Design review of a minibinder against a Bradyrhizobium LysR family transcriptional regulator

Target sequence: MPSREHWDTRIGRRIRLRDLHVLLTVVQRGSMAKAAQQLSITQPAVSKSIADLEHALGVRLLDRGPQGIEPTAYGSAFVQRGLSVFDELRQGVGEIEFMSDPRVGEVRVGCPETLAATLLPAVVEQLGDQYPGIKLHVI

Starting binder sequence: PPPLPIVIDAPPRDAAAHARVLREALDVLEERGLDDSTELYVPRAYAAEHRAAFEGRRVRIVTDEEEFERARRRFFGQ

Computed backbone of the complex, before any changes:
Amino acid sequence: MPSREHWDTRIGRRIRLRDLHVLLTVVQRGSMAKAAQQLSITQPAVSKSIADLEHALGVRLLDRGPQGIEPTAYGSAFVQRGLSVFDELRQGVGEIEFMSDPRVGEVRVGCPETLAATLLPAVVEQLGDQYPGIKLHVI
Amino acid sequence: PPPLPIVIDAPPRDAAAHARVLREALDVLEERGLDDSTELYVPRAYAAEHRAAFEGRRVRIVTDEEEFERARRRFFGQ
């Protein structure tokens, strides 16, 4: 019970998605400098994000090796879960964008000619001027 | 007679545009009385995101990945 409560407090107050994103980027790039460049932040900010995350978890997540930065065993396990977290977030953002006004995109429609002559002009008309950024390719 | 197939496809980045086109196509099919005589092929990945567009509609929605890819190839040629 104390360990579970401690973890809940740590997750809710000390682990930030920004720091998790930094960790994932450092592991992907193998370098704090390259991660800083990709994220458009300073290398000290990258180092701080990693340190804050390690403090919140109570373990080291990264080691310096002869070929650059690499994850520890704890780091490898946490990175795998971090990837799943961002996958879920990306899906959630996509659902919100789907619920919002979709203004841009390319959509392909395939159907028999007899149906195309009836359906597609009406669909284009109903899309109207509201969605001028949607390109409808009809086959 | 077999239902007429309609394939609506888009890359994942365009899922919101796909949903809008899908909704308008469903509306037109219903207005023209074609919803019982068509079946609509959509990517399986989008079916959950488009659930509101499908609810209460009589058109048959096909989300089976193998059937979708076969229909996609038929009309788009890959």

The site comprised a target strand around Arg108 and Gly110 and a largely hydrophobic helical surface running from Leu115 to Leu127. The binder's first strand paired with the target strand, its first helix lay against the helical surface, and its third helix contributed two phenylalanines. All structures and outcomes here are computed predictions, and none was measured in an experiment.

In each candidate, mutated residues belong to the binder, and their contact partners to the target.

1. R32Y replaced a first-helix arginine that hydrogen-bonded to the backbone of Thr118. Predicted affinity was essentially unchanged, and the starting design remained the running best. Tyr32 only grazed Thr118 and Ala122, suggesting that the lost bond was not essential.

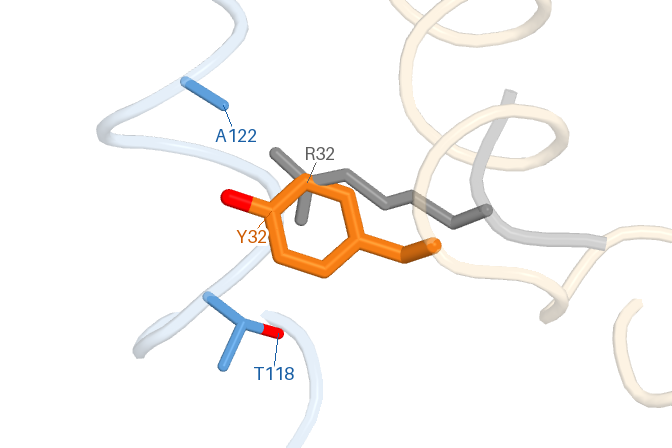
R32Y is shown beside target Thr118 and Ala122, with the old side chain gray, the new one orange and target residues blue. Dashes in these pictures mark polar contacts in a single prediction; the text follows the consensus of the predictions, so the two can differ.

2. L4P+P11S+H50D changed first-strand Leu4, which rested on Leu115, loop residue Pro11, which brushed Glu106, and second-helix His50, which had no lasting contact. Predicted affinity fell sharply, and no reliable pose emerged. Proline may have disturbed the strand and its hydrophobic packing, although its effect was not isolated.

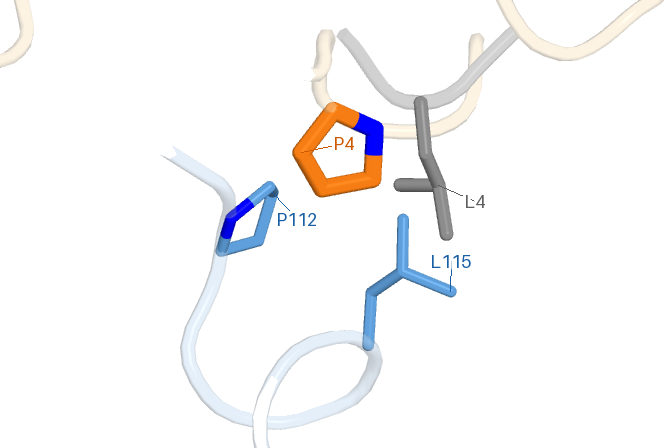
L4P is overlaid on the earlier pose near target Pro112 and Leu115.

3. V28E put an acid in the first helix, where valine nestled against Leu119, Ala122 and Val123. The candidate was far inferior by the score and could not be placed with confidence. In this background, a carboxylate may have been costly so close to hydrophobic target residues and the binder's own Glu24 and Glu31.

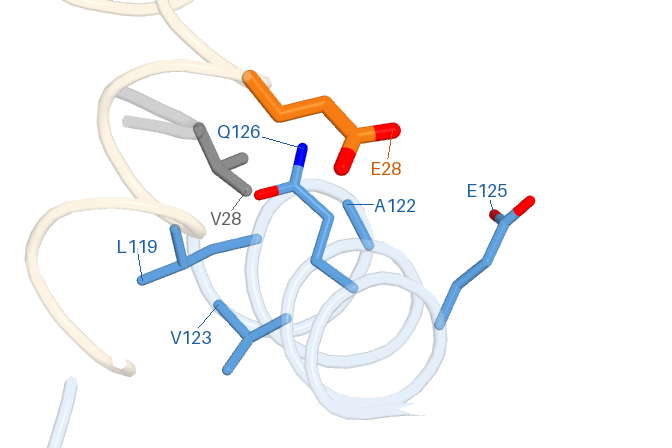
V28E is overlaid on the earlier pose with target Leu119, Ala122, Val123, Glu125 and Gln126.

4. P5V+D9E+A19L altered two strand residues and one in the first helix. Pro5 touched Pro112, Asp9 held Arg108 through a backbone hydrogen bond and a salt bridge, and Ala19 met Phe98. Predicted affinity dropped steeply. Without a dependable pose, the loss could not be traced to any one mutation.

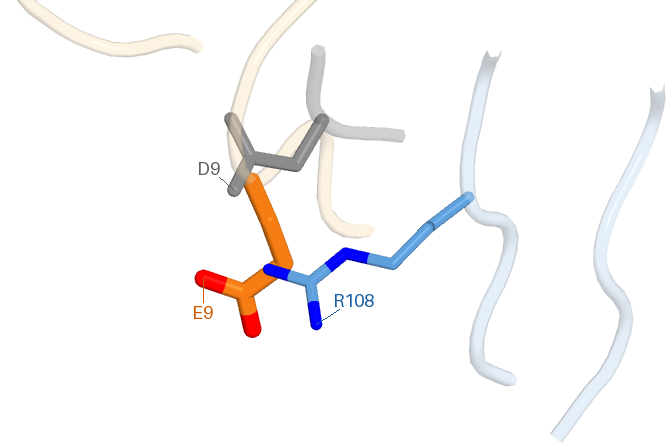
D9E is overlaid on the earlier pose beside target Arg108.

5. A19Y alone enlarged the alanine that faced Phe98. It proved far inferior by the score, and its placement was uncertain. Both leucine and tyrosine had now appeared here in heavily penalized candidates, suggesting little room for bulk.

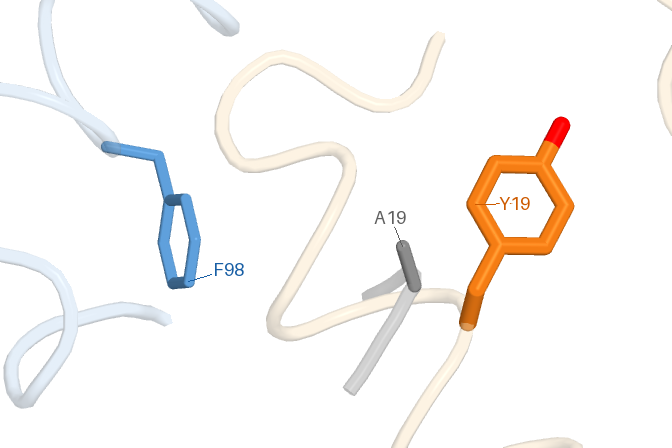
A19Y is shown with target Phe98.

6. A16G+A25I+A52L replaced three alanines. In the first helix, Ala16 lay on Pro102 and Ala25 barely reached Leu119 and Val123, while second-helix Ala52 had no regular partner. Predicted affinity rose, and this became the running best. Ile25 packed against Val109 and Val123, Gly16 skimmed Phe98, and Leu52 stayed off the interface. Filling the hydrophobic space between the target's strand and helix was a plausible cause, though the three mutations were not separated.

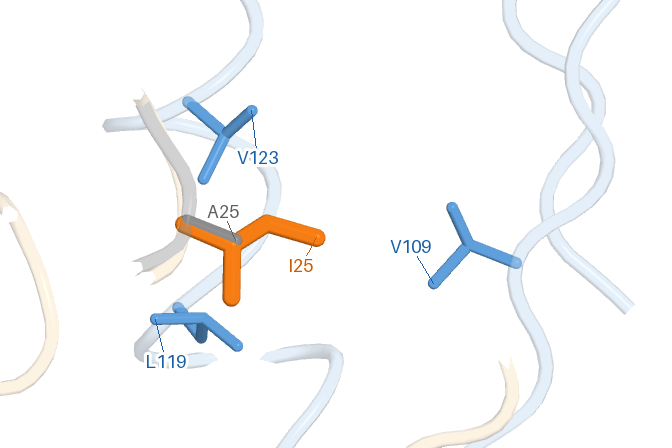
A25I is shown near target Val109, Leu119 and Val123, with the old binder overlaid on the new pose.

7. R20N shortened a first-helix residue that hydrogen-bonded to Tyr131 and leaned on both it and Ile134. The candidate was superior by the score and became the running best. Asn20 gave up Ile134 but kept both interactions with Tyr131 and added a hydrogen bond to the backbone of Pro102. Its compact amide, both donor and acceptor, apparently suited bridging these partners.

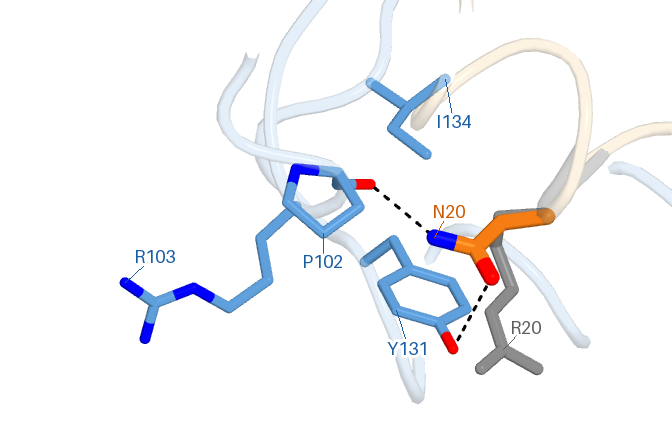
R20N is shown with target Pro102, Arg103, Tyr131 and Ile134, the old binder overlaid on the new pose.

8. A15H+G16T+E66M changed Ala15 and third-helix Glu66, neither in steady contact, and Gly16, which lightly touched Ser100 and Pro102. Predicted affinity fell. Thr16 packed on Phe98 and Pro102, His15 grazed Glu95, and Met66 found no partner. The added contacts did not explain the decline, though a beta-branched threonine may have fitted the helix poorly.

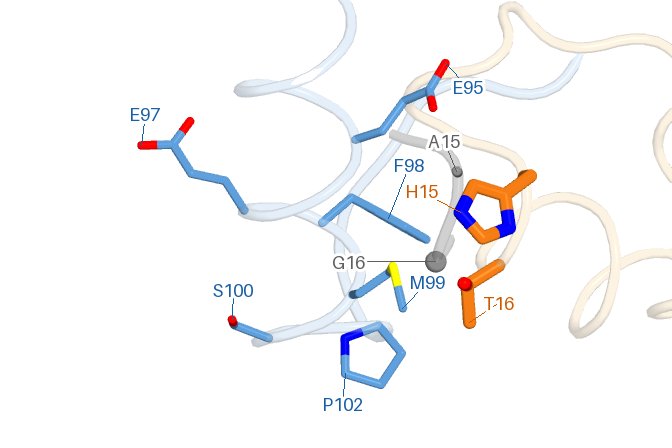
G16T and A15H are shown near target Glu95, Glu97, Phe98, Met99, Ser100 and Pro102.

9. F76L trimmed a third-helix ring covering Arg108, Val109, Gly110 and Ile139. Predicted affinity held about level, and the mutation was not kept. Leu76 retained all those partners except Gly110, so hydrophobic cover seemed to matter more than aromaticity.

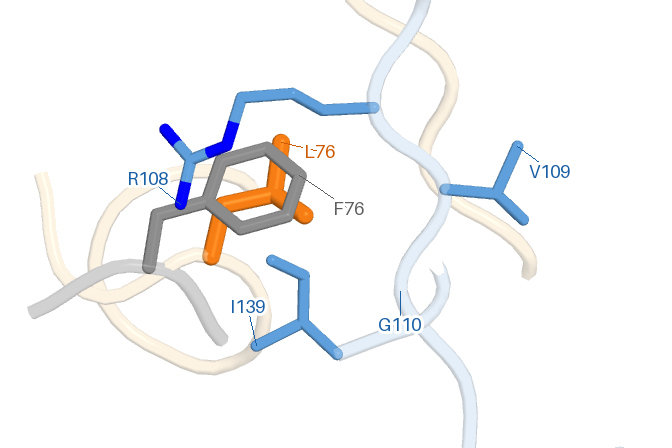
F76L is shown against target Arg108, Val109, Gly110 and Ile139.

10. D14S+N20D+Y46W changed loop residue Asp14, which touched Gly105 and hydrogen-bonded to the backbone of Glu106, along with the bridging Asn20 and Tyr46, in a loop without steady contacts. Predicted affinity fell a long way. The pose shifted, and neither Ser14 nor Trp46 engaged the target. Asp20 kept Tyr131 but lost Pro102, as expected of a carboxylate unable to donate to a backbone carbonyl. Losing both backbone anchors probably contributed.

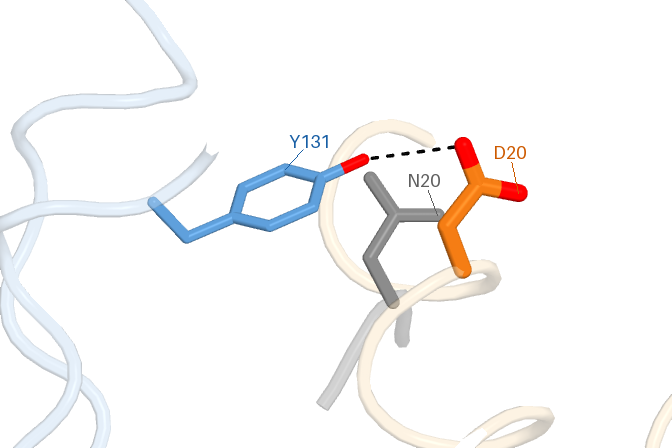
N20D is shown beside target Tyr131, with the old binder overlaid on the new pose.

11. L4M+I8E changed two first-strand residues: Leu4, resting on Leu115, and Ile8, in light contact with Val107, Arg108 and Val109. The result was far inferior by the score, with no trustworthy pose. Burying a charge beside the target's valines was a likely cost, but a contribution from Met4 could not be excluded.

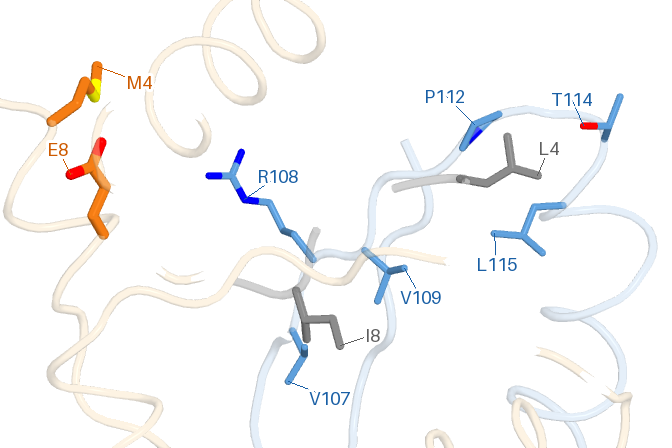
L4M and I8E are overlaid on the earlier pose near target Val107, Arg108, Val109, Pro112, Thr114 and Leu115.

12. L34E+R72K replaced a loop leucine that brushed Leu115 and Thr118, and a third-helix arginine close to the like-charged Arg108. The score hardly moved, and the running best stood. Glu34 still grazed Leu115, while Lys72 kept a positive charge near Arg108, presumably leaving any repulsion intact.

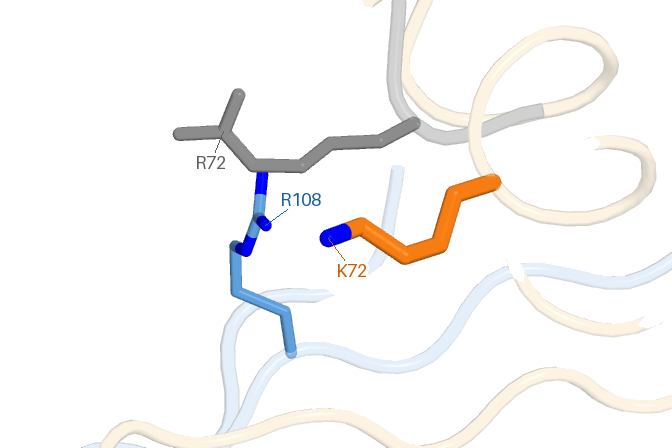
R72K is shown beside target Arg108.

13. E31N+E49D shortened first-helix Glu31, by then only just touching Gln126, and second-helix Glu49, which had no stable contact. Predicted affinity stayed much the same, and neither mutation was carried forward. Neither new residue engaged the target, consistent with both positions being peripheral.

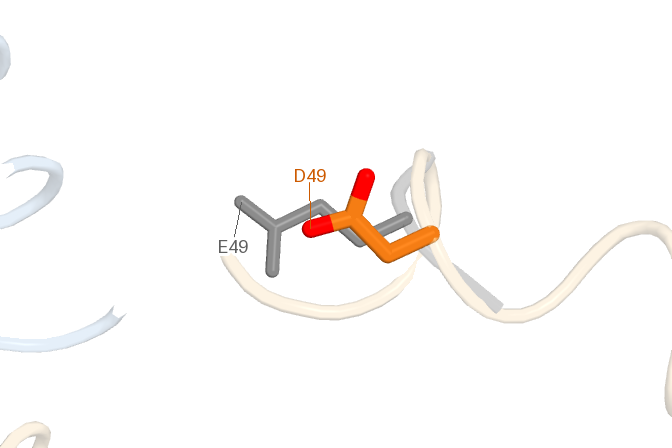
E49D is shown with the old binder overlaid on the new pose and no target residue close enough to draw.

14. D9E+L29Q+F75R altered Asp9, paired with Arg108, first-helix Leu29, seated on Leu119, and third-helix Phe75, spanning Gly110, Cys111 and Pro112. A large fall in predicted affinity followed. Glu9 preserved the backbone bond and the salt bridge, whereas Gln29 and Arg75 made only glancing contact with the old partners. Replacing two hydrophobic residues with polar ones was therefore the likelier cause.

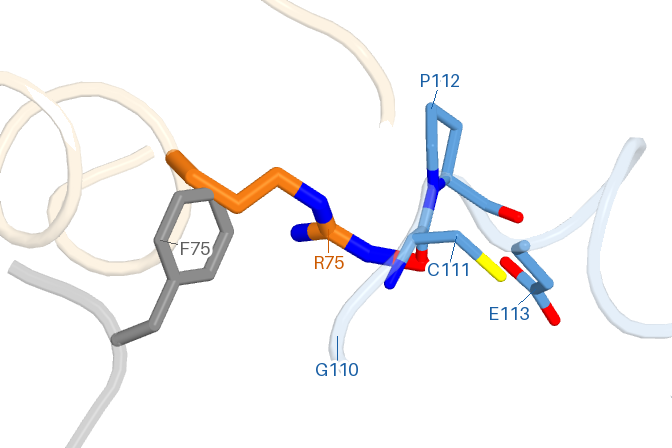
F75R is shown near target Gly110, Cys111, Pro112 and Glu113, with the old binder overlaid on the new pose.

15. E24L+V28E changed neighbouring turns of the first helix, where Glu24 touched Leu127 and Val28 lay against Leu119, Ala122 and Val123. Predicted affinity rose, and the pair entered the running best. Leu24 packed on Gln126, Leu127 and Tyr131, while Glu28 kept all of valine's partners, presumably through its methylene groups. V28E alone had been very costly in the starting design. Leu24 may have compensated by adding hydrophobic contact and removing an adjacent acid, although the mutations adopted in between could also have helped.

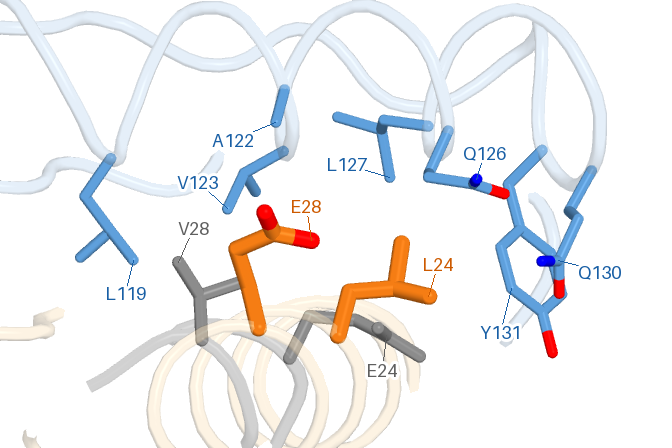
E24L and V28E are shown with target Leu119, Ala122, Val123, Gln126, Leu127, Gln130 and Tyr131.

16. H18S shrank a first-helix residue that barely met Val107. Predicted affinity showed no real change, and the histidine stayed. Ser18 made the same faint contact, suggesting that the ring contributed little.

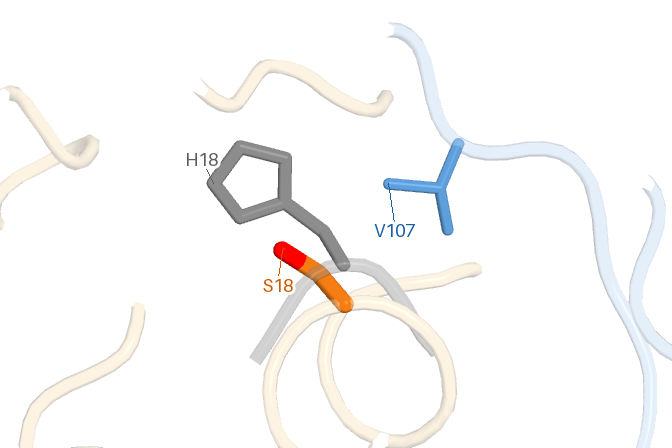
H18S is shown beside target Val107.

The best design overall was candidate 15, which carried A16G+R20N+E24L+A25I+V28E+A52L. It was far superior to the start by the score, and its interface was predicted with confidence.

Final binder sequence: PPPLPIVIDAPPRDAGAHANVLRLILDELEERGLDDSTELYVPRAYAAEHRLAFEGRRVRIVTDEEEFERARRRFFGQ

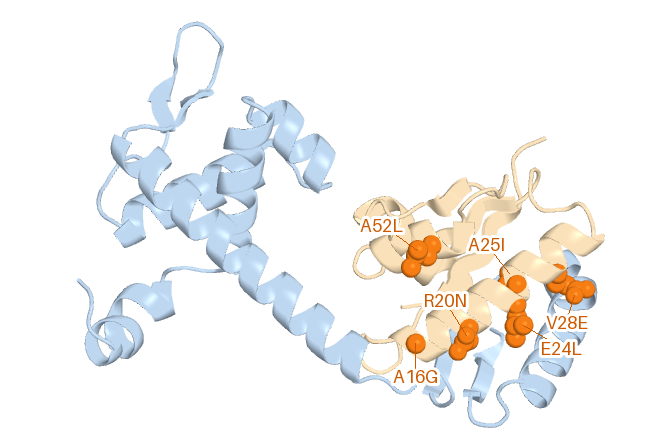
The whole final complex is shown with the target pale blue, the binder pale orange and side chains that differ from the start as orange spheres.

Taken together, the predictions favored a binder strand whose Val7 and Asp9 formed backbone hydrogen bonds with target Gly110 and Arg108, supported by hydrophobic residues at binder positions 4, 6 and 8. The first helix did best with hydrophobic side chains at 21, 24, 25 and 29, covering target Val107, Val109, Leu119, Val123 and Leu127. Binder Phe75 and either phenylalanine or leucine at 76 covered the target strand. The favored polar anchors were binder Asn20, bridging target Pro102 and Tyr131, and binder Asp14, holding the backbone of target Glu106.

The clearest things to avoid were bulk at binder position 19 and glutamate at 28 in the starting background, where 24 was also acidic. Evidence from combined mutations also argued, less firmly, against proline at 4, charge at 8, serine at 14, aspartate at 20 and polar residues at 29 and 75. Substitutions at 18, 31, 32, 34, 49 and 72 made little predicted difference.